The target was a DUF4440 domain-containing protein from Pseudomonadota, possibly a single domain of a larger protein. Its site spanned several strands and the neighbouring loops, where aromatic and aliphatic side chains lay among charged ones. The binder was a nanobody (VHH) of 120 residues, and each chain is numbered sequentially rather than by an antibody scheme. All structures and effects on binding were computed, so they are plausible estimates and not measurements.

Target sequence: MARQGTERVWARALRDEEKAAIAERCERFVREEFKPRFLPQIRVTEFNYPVDIFGKWRGGQYSFIERFRSGFADNLGEEFDEAFTRLDHREDCLTETRFDVMWRRHTGRWFLLHAALTLEEALERVRTDELLWPIS

Starting nanobody: QLQLVESGGGLVQPGGSLRLSCEASGFEFKLHKMGWYRQAPGKQRELVAYIYPLGATDYADSVKGRFTISRDNAKNTVYLQMNSLRPEDTAIYYCAKSQGPFTQGAFPYWGKGTPVTVSS

Predicted complex (target, then binder):
Amino acid sequence: MARQGTERVWARALRDEEKAAIAERCERFVREEFKPRFLPQIRVTEFNYPVDIFGKWRGGQYSFIERFRSGFADNLGEEFDEAFTRLDHREDCLTETRFDVMWRRHTGRWFLLHAALTLEEALERVRTDELLWPIS
Amino acid sequence: QLQLVESGGGLVQPGGSLRLSCEASGFEFKLHKMGWYRQAPGKQRELVAYIYPLGATDYADSVKGRFTISRDNAKNTVYLQMNSLRPEDTAIYYCAKSQGPFTQGAFPYWGKGTPVTVSS
Repeated sequence: MARQGTERVWARALRDEEKAAIAERCERFVREEFKPRFLPQIRVTEFNYPVDIFGKWRGGQYSFIERFRSGFADNLGEEFDEAFTRLDHREDCLTETRFDVMWRRHTGRWFLLHAALTLEEALERVRTDELLWPIS
Repeated sequence: QLQLVESGGGLVQPGGSLRLSCEASGFEFKLHKMGWYRQAPGKQRELVAYIYPLGATDYADSVKGRFTISRDNAKNTVYLQMNSLRPEDTAIYYCAKSQGPFTQGAFPYWGKGTPVTVSS
């Protein structure tokens, strides 16, 4: 149990083994859903082109990330990563593991799209809502 | 190779309407976000509107409610319907193809642009 400021607030952070299990599930989703649909093969172009899709934890936030490689002459072969969807763990859900599903707008800012979903509910929204897809 | 060809610009009075078109070729149009940007004299190029492959949209605050972006995936064409035009909408309007993350600046590929002048 944790305390914040002058209020007594009950909060539950994910344990490392819980994060590992969530990451395993999300990586399976990427392998079975995102990669076959959006990156069945790497297509080299003279522009920025996607080369990988993967997920990553930072604290209580799990990001879906797309890796690009440059085909532009000025920086040929340079790679860079951009998160396109993020699952924010809700620490105030003490008996369940739930996430806010975050959309990355064109400004680079994160917008709360769906609140307090289970992992499977969140992944269903990621599967079906184009705002949450790795489209370049 | 990749081409974006804009059309539909012109001179129009304040309060008027224009419809811009952009024909695209050289890539799988239906899989890409498309957008319109504009650049007024002495200003930086700015986002006007985006449209996602299945039709979801996002707009700059300055045009929300007046402009509508749309696409026809069968014709590889993106449109910008501009209503209630104002003198501050005067700019060269550019069709743009998504080339990766928006945090890298503007879309990497631009059309030649189509000029729009709003003046009495």

In the starting model, the binder's CDR2 lay along target Glu130 and Leu131 and reached Trp103, Arg105 and His106. CDR3 met target Phe47, Asn48, Phe68, Phe80 and Glu82, while Lys33 of CDR1 rested against target Ile135. This design served as the initial running best.

In step 1, D58A and P101W together made the binder inferior to the running best in predicted binding. Asp58 in CDR2 had formed a salt bridge with target Arg105 and a hydrogen bond to His106, neither of which an alanine side chain can supply. In CDR3, tryptophan lost the proline's packing against target Phe68 and Phe80, and the binder shifted on the site. Either mutation could have caused the decline, and neither was kept.

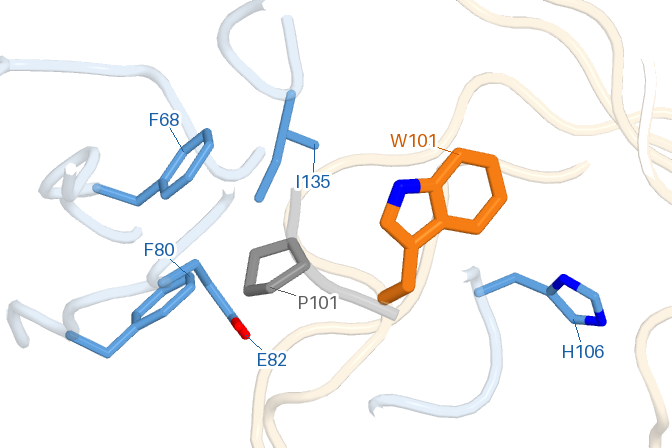
P101W near target Phe68, Phe80, Glu82, His106 and Ile135, with the old side chain in gray, the new one in orange and target residues in blue. Dashes in these pictures mark polar contacts in a single prediction; only those that persist from model to model count as bonds in the text.

For Y52I with P101N, in step 2, predicted affinity was severely compromised. Tyr52 in CDR2 had hydrogen-bonded to target Trp103 and lain against Glu130 and Leu131. Isoleucine lacks both its ring and its hydroxyl, while asparagine put a polar amide where binder Pro101 had met aromatic rings. The variant could not be placed reliably on the target, so its contacts remained unknown, and it was discarded.

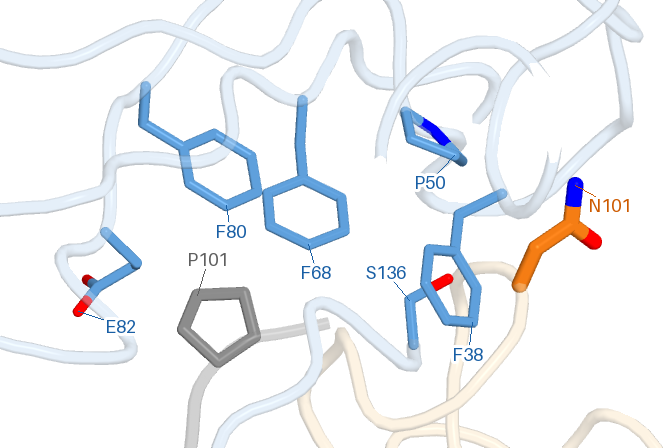
P101N laid onto the earlier design's pose, near target Phe68, Phe80 and Glu82.

Under Q99G, in step 3, the modelled interaction was essentially unaffected. Gln99 in CDR3 had leaned on target Phe47 and made a backbone hydrogen bond to Asn48, whereas glycine only grazed Ile135. Binder Leu2 also left target Phe47. The contacts did not explain why these losses cost so little, and glutamine was retained.

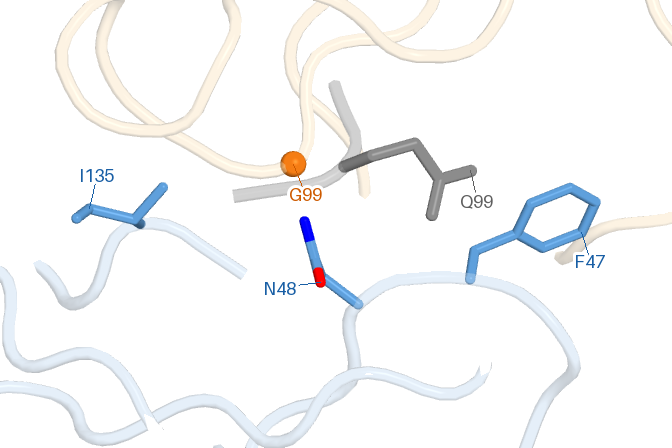
Q99G with target Phe47, Asn48 and Ile135.

Following E28P in step 4, the binder was expected to bind about as strongly as before. Glu28 in CDR1 had only brushed target Arg43, and proline found no stable partner, suggesting that the position contributed little in this design. The running best was unchanged.

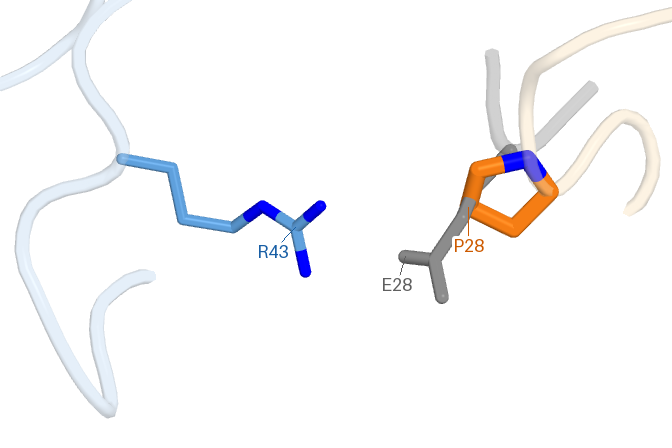
E28P beside target Arg43.

With K33R and P101F in place at step 5, the binder was predicted to outbind the running best. Arg33 in CDR1 preserved the lysine's contact with target Ile135 and added a hydrogen bond to the backbone of Trp133, plausibly through the greater reach of its guanidinium group. Binder Phe101 gave up the proline's packing and, at this stage, only skimmed target Glu82 and His106, while the backbone of binder Phe102 bonded to that glutamate. The two effects could not be separated, and both mutations were carried forward.

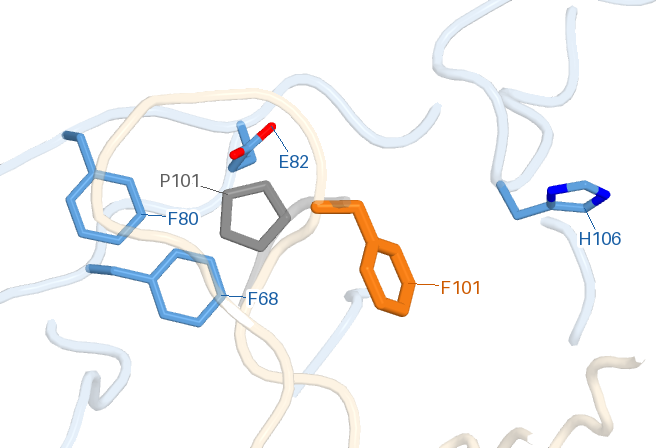
P101F with target Phe68, Phe80, Glu82 and His106.

Modelling suggested that the binder gained affinity upon A106R in step 6. Ala106 in CDR3 had scarcely reached target Asn48. Arginine extended to target Phe72, formed a salt bridge with Asp74 and hydrogen-bonded to Asn75, so a long cationic side chain seemed to suit this aromatic and acidic patch. Binder Gln104 regained a contact with target Phe80, although the new backbone bond from binder Phe102 lapsed. The mutation was kept.

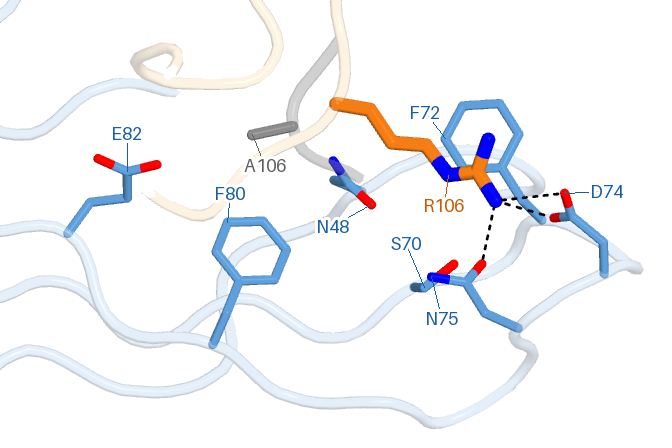
A106R among target Asn48, Phe72, Asp74, Asn75, Phe80 and Glu82.

In step 7, H32N and F102G made the binder superior to the running best in predicted binding. Little changed at either position: residue 32 of CDR1 still lay against target Ser136, and residue 102 of CDR3 had no persistent contact immediately before or after. Elsewhere, binder Leu31 met target Phe38, binder Pro53 met target Trp133, and binder Gln99 gained a hydrogen bond to target Asn48, while CDR2 lost some packing on Leu131 and Trp103. The smaller residues may have let the loops settle differently. Both were adopted.

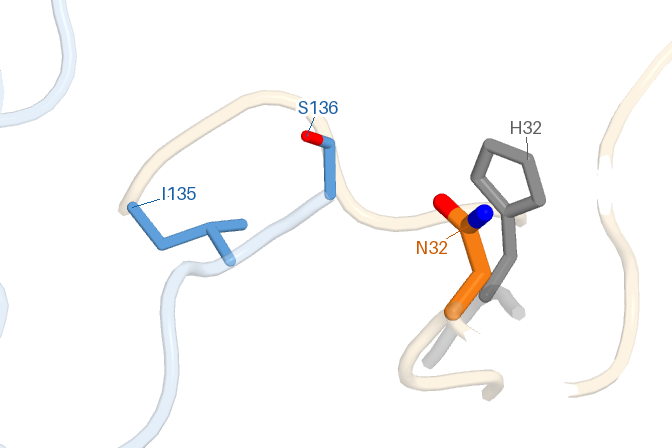
H32N beside target Ile135 and Ser136.

For N32S with F107L, in step 8, computed affinity improved. Ser32 in CDR1 gave up the packing on target Ser136, and residue 107 of CDR3 made no lasting contact in either form, so the benefit was probably indirect. Binder Lys97 now lay against target Phe47 and bonded to the backbone of Ser136. Binder Arg106 moved from target Phe72 and Asp74 to Phe80, where it paired with Glu82, and binder Pro53 left target Trp133. This variant became the running best.

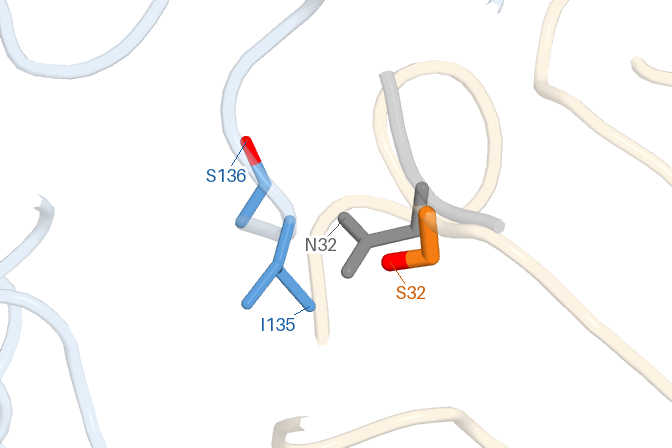
N32S beside target Ile135 and Ser136.

Under P53N, in step 9, the modelled interaction was strongly disfavoured. Both residues at this CDR2 position made only glancing contact with target Glu130, so direct contacts did not account for the effect. Proline restricts the backbone and may have held the loop in a useful shape. Farther away, binder Lys97 and Gln99 lost their packing on target Phe47 and Asn48, respectively. Proline was retained.

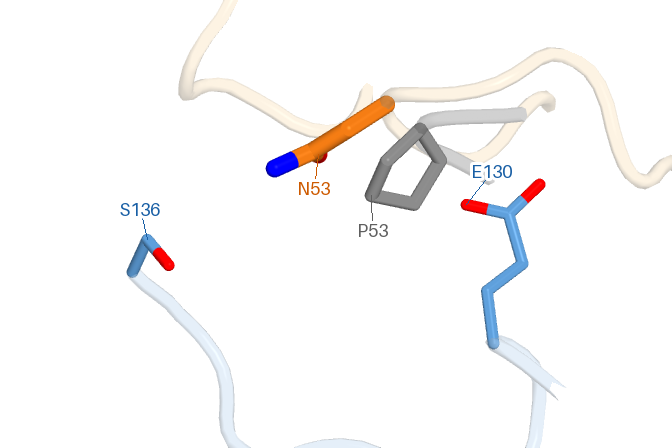
P53N with target Glu130 and Ser136.

Following A56I in step 10, the binder was predicted to bind about as well as before. Isoleucine preserved this CDR2 position's backbone hydrogen bond and packing with target Glu130, and also reached Leu131. The added hydrophobic contact brought no evident benefit, perhaps because the main chain mattered more here. Alanine stayed.

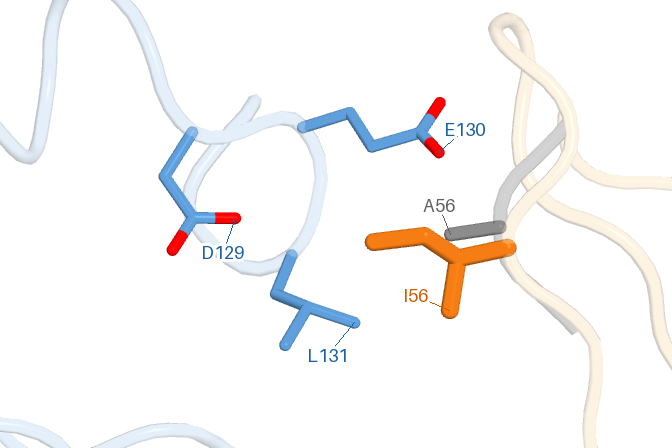
A56I with target Asp129, Glu130 and Leu131.

With R33M and F101K in place at step 11, the binder was predicted to fall far short of the running best. In that design, binder Phe101 had come to nestle among target Glu82, Phe84, Arg104, Arg105, His106, Gly108 and Ile135. Lysine made hydrogen bonds to target Glu82 and Leu131 but packed only against Ile135. Methionine at binder position 33 still touched target Ile135 but could not donate the arginine's bond to Trp133, and the binder shifted. Both losses plausibly contributed, and the pair was rejected.

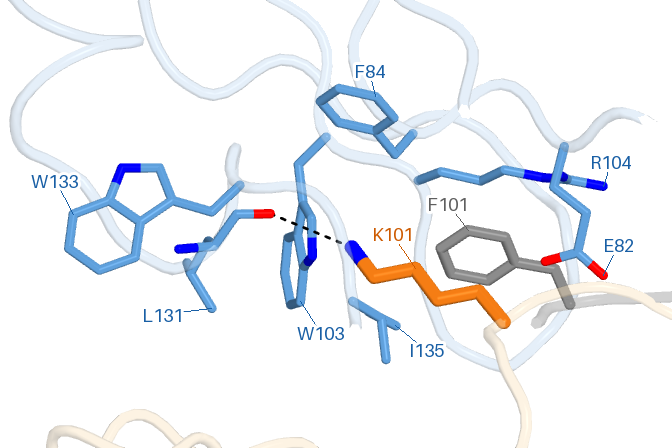
F101K among target Glu82, Phe84, Arg104, Leu131 and Ile135.

Modelling suggested that the binder roughly retained its affinity upon G100S and L107S in step 12. Within CDR3, Ser100 hydrogen-bonded to target Glu82, which glycine had hardly touched, and Ser107 brushed Asn48 where leucine had lacked a partner. Binder Gln99 added contacts with target Phe68, Ile135 and Ser136. The cost of taking polar groups out of water may have offset these gains. Neither mutation was kept.

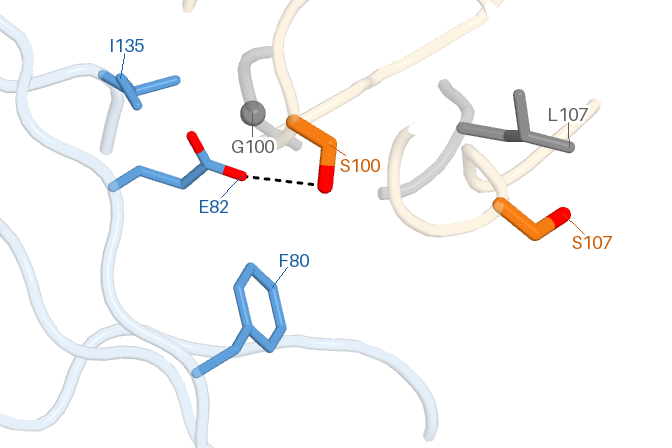
G100S and L107S, with target Phe80, Glu82 and Ile135.

In step 13, F101R left the binder inferior to the running best in predicted binding. Arginine bonded through its main chain to target Glu82 and also to the backbone of His106, but lost the ring's broad packing. Binder Lys97 also parted from target Phe47. This single mutation suggested that, despite the nearby acid, a cationic side chain suited the pocket less well than a phenyl ring. Phenylalanine was retained.

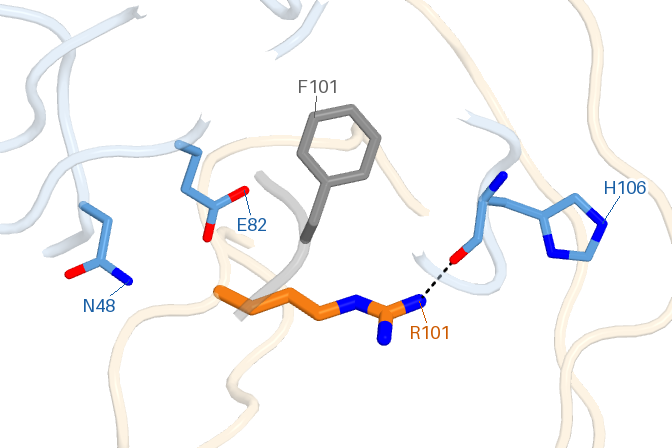
F101R with target Asn48, Glu82 and His106, the old binder laid onto the new pose.

For A56I with Q99L, in step 14, predicted affinity was compromised. Binder Ile56 again reached target Leu131. Leu99 in CDR3 turned to target Phe68 and Ile135, abandoning the glutamine's contacts with Phe47 and Asn48, and binder Lys97 lost its hold on target Phe47 and Ser136. Because A56I alone had been neutral, Q99L was the likelier cause, perhaps through loss of the amide and disturbance of its neighbours. The pair was discarded.

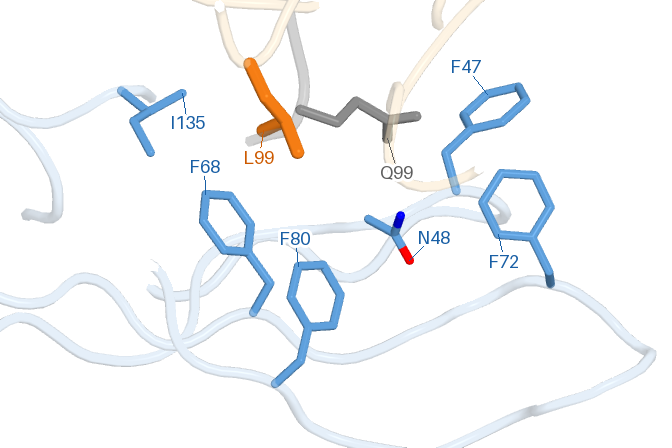
Q99L among target Phe47, Asn48, Phe68 and Ile135.

Under G100S alone, in step 15, the modelled interaction was largely unaffected. Like glycine, serine made only marginal contacts, here with target Phe80 and Glu82. Binder Gln99 gained the same partners as in step 12, but binder Phe101 lost target Phe84, and these changes may have cancelled. Glycine stayed.

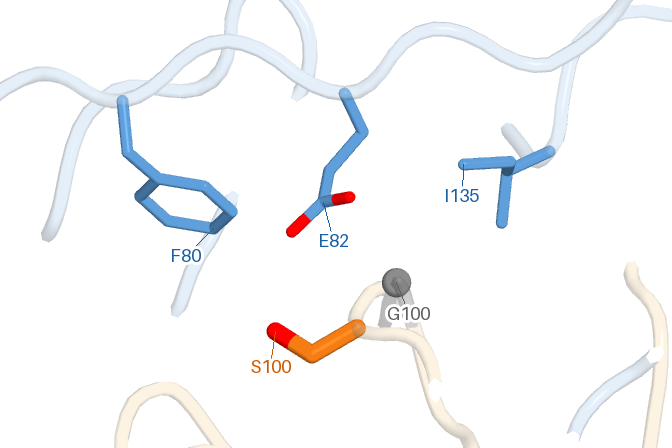
G100S with target Phe80, Glu82 and Ile135.

Following R33K and R106K in step 16, the binder was expected to bind far more weakly. Binder Lys33 kept target Ile135 but lost the bond to the Trp133 backbone. Binder Lys106 exchanged target Phe80 and Glu82 for Phe72 and Asp74, and binder Leu31 left target Phe38. Since both charges were preserved, the reach or hydrogen-bonding geometry of arginine probably mattered at one or both positions. The arginines were retained.

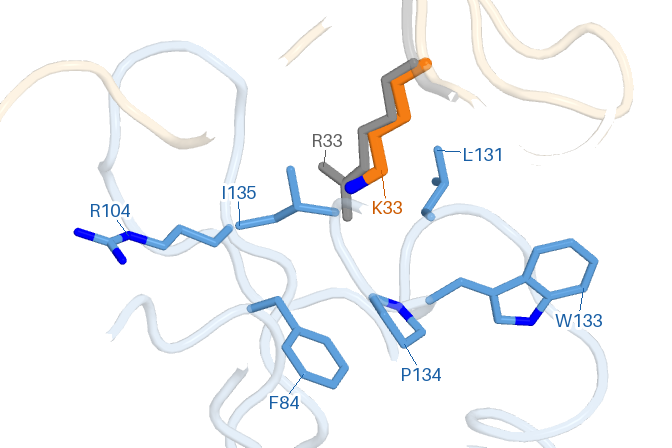
R33K near target Trp133, Pro134 and Ile135.

With R33F and G55H in place at step 17, the binder was predicted to underperform the running best by a wide margin. Phe33 in CDR1 lay against target Trp133, Pro134 and Ile135 but could not replace the arginine's hydrogen bond. His55 in CDR2 kept the backbone bond to target Glu130, although replacing glycine may have strained the loop. CDR3 also lost packing on target Phe47, Asn48 and Phe80, while its Thr103 gained Glu82. Neither mutation was tested alone, and neither was kept.

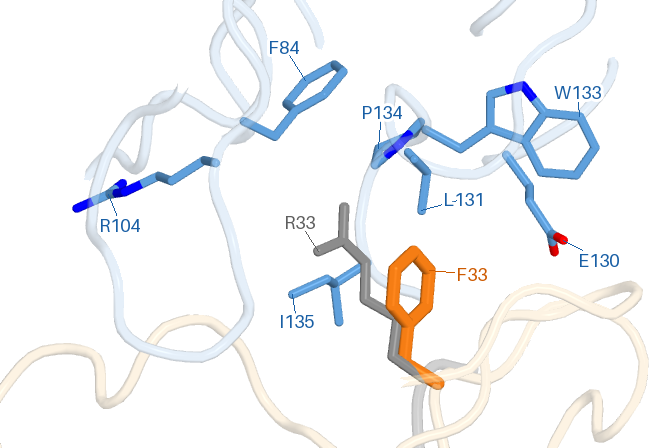
R33F near target Trp133, Pro134 and Ile135.

The best design overall was that of step 8, which carried H32S, K33R, P101F, F102G, A106R and F107L. It was predicted to bind far better than the starting nanobody, and its interface was modelled with confidence.

Final nanobody: QLQLVESGGGLVQPGGSLRLSCEASGFEFKLSRMGWYRQAPGKQRELVAYIYPLGATDYADSVKGRFTISRDNAKNTVYLQMNSLRPEDTAIYYCAKSQGFGTQGRLPYWGKGTPVTVSS

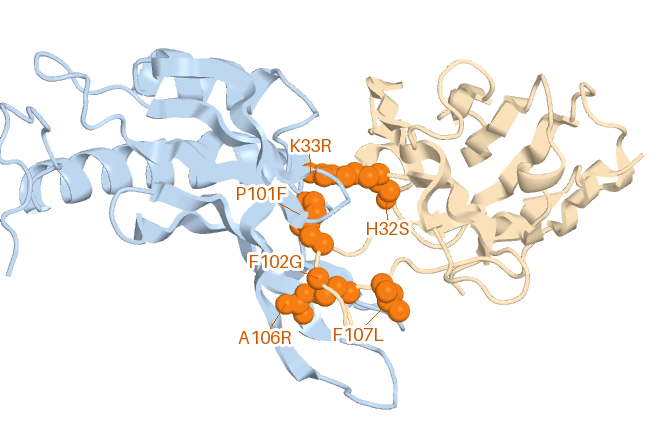
The final complex, with the target in pale blue, the binder in pale orange and side chains that differ from the start as orange spheres.

Overall, the predictions favoured arginine at binder position 33, bonding to the backbone of target Trp133; phenylalanine at 101, filling the pocket between target Glu82, Phe84, His106 and Ile135; and arginine at 106, against target Phe80 and Glu82. Binder Lys97 and Gln99 combined packing on target Phe47 with hydrogen bonds to the target's backbone. In CDR2, the favoured arrangement kept Pro53, backbone bonds from residues 54 to 56 to target Glu130, a tyrosine at 52 facing target Trp103, and an aspartate at 58 paired with target Arg105. Small residues at binder positions 32 and 102 accompanied gains, whereas extra contacts from 56 or 100 brought none.

The predictions argued against asparagine at binder position 53, arginine at 101 and probably leucine at 99. Paired mutations that removed binder Arg33, Tyr52, Asp58 or Arg106 also fared poorly, although their individual costs were not isolated. Neither conserving charge nor adding hydrophobic contact was enough to ensure that predicted affinity was maintained.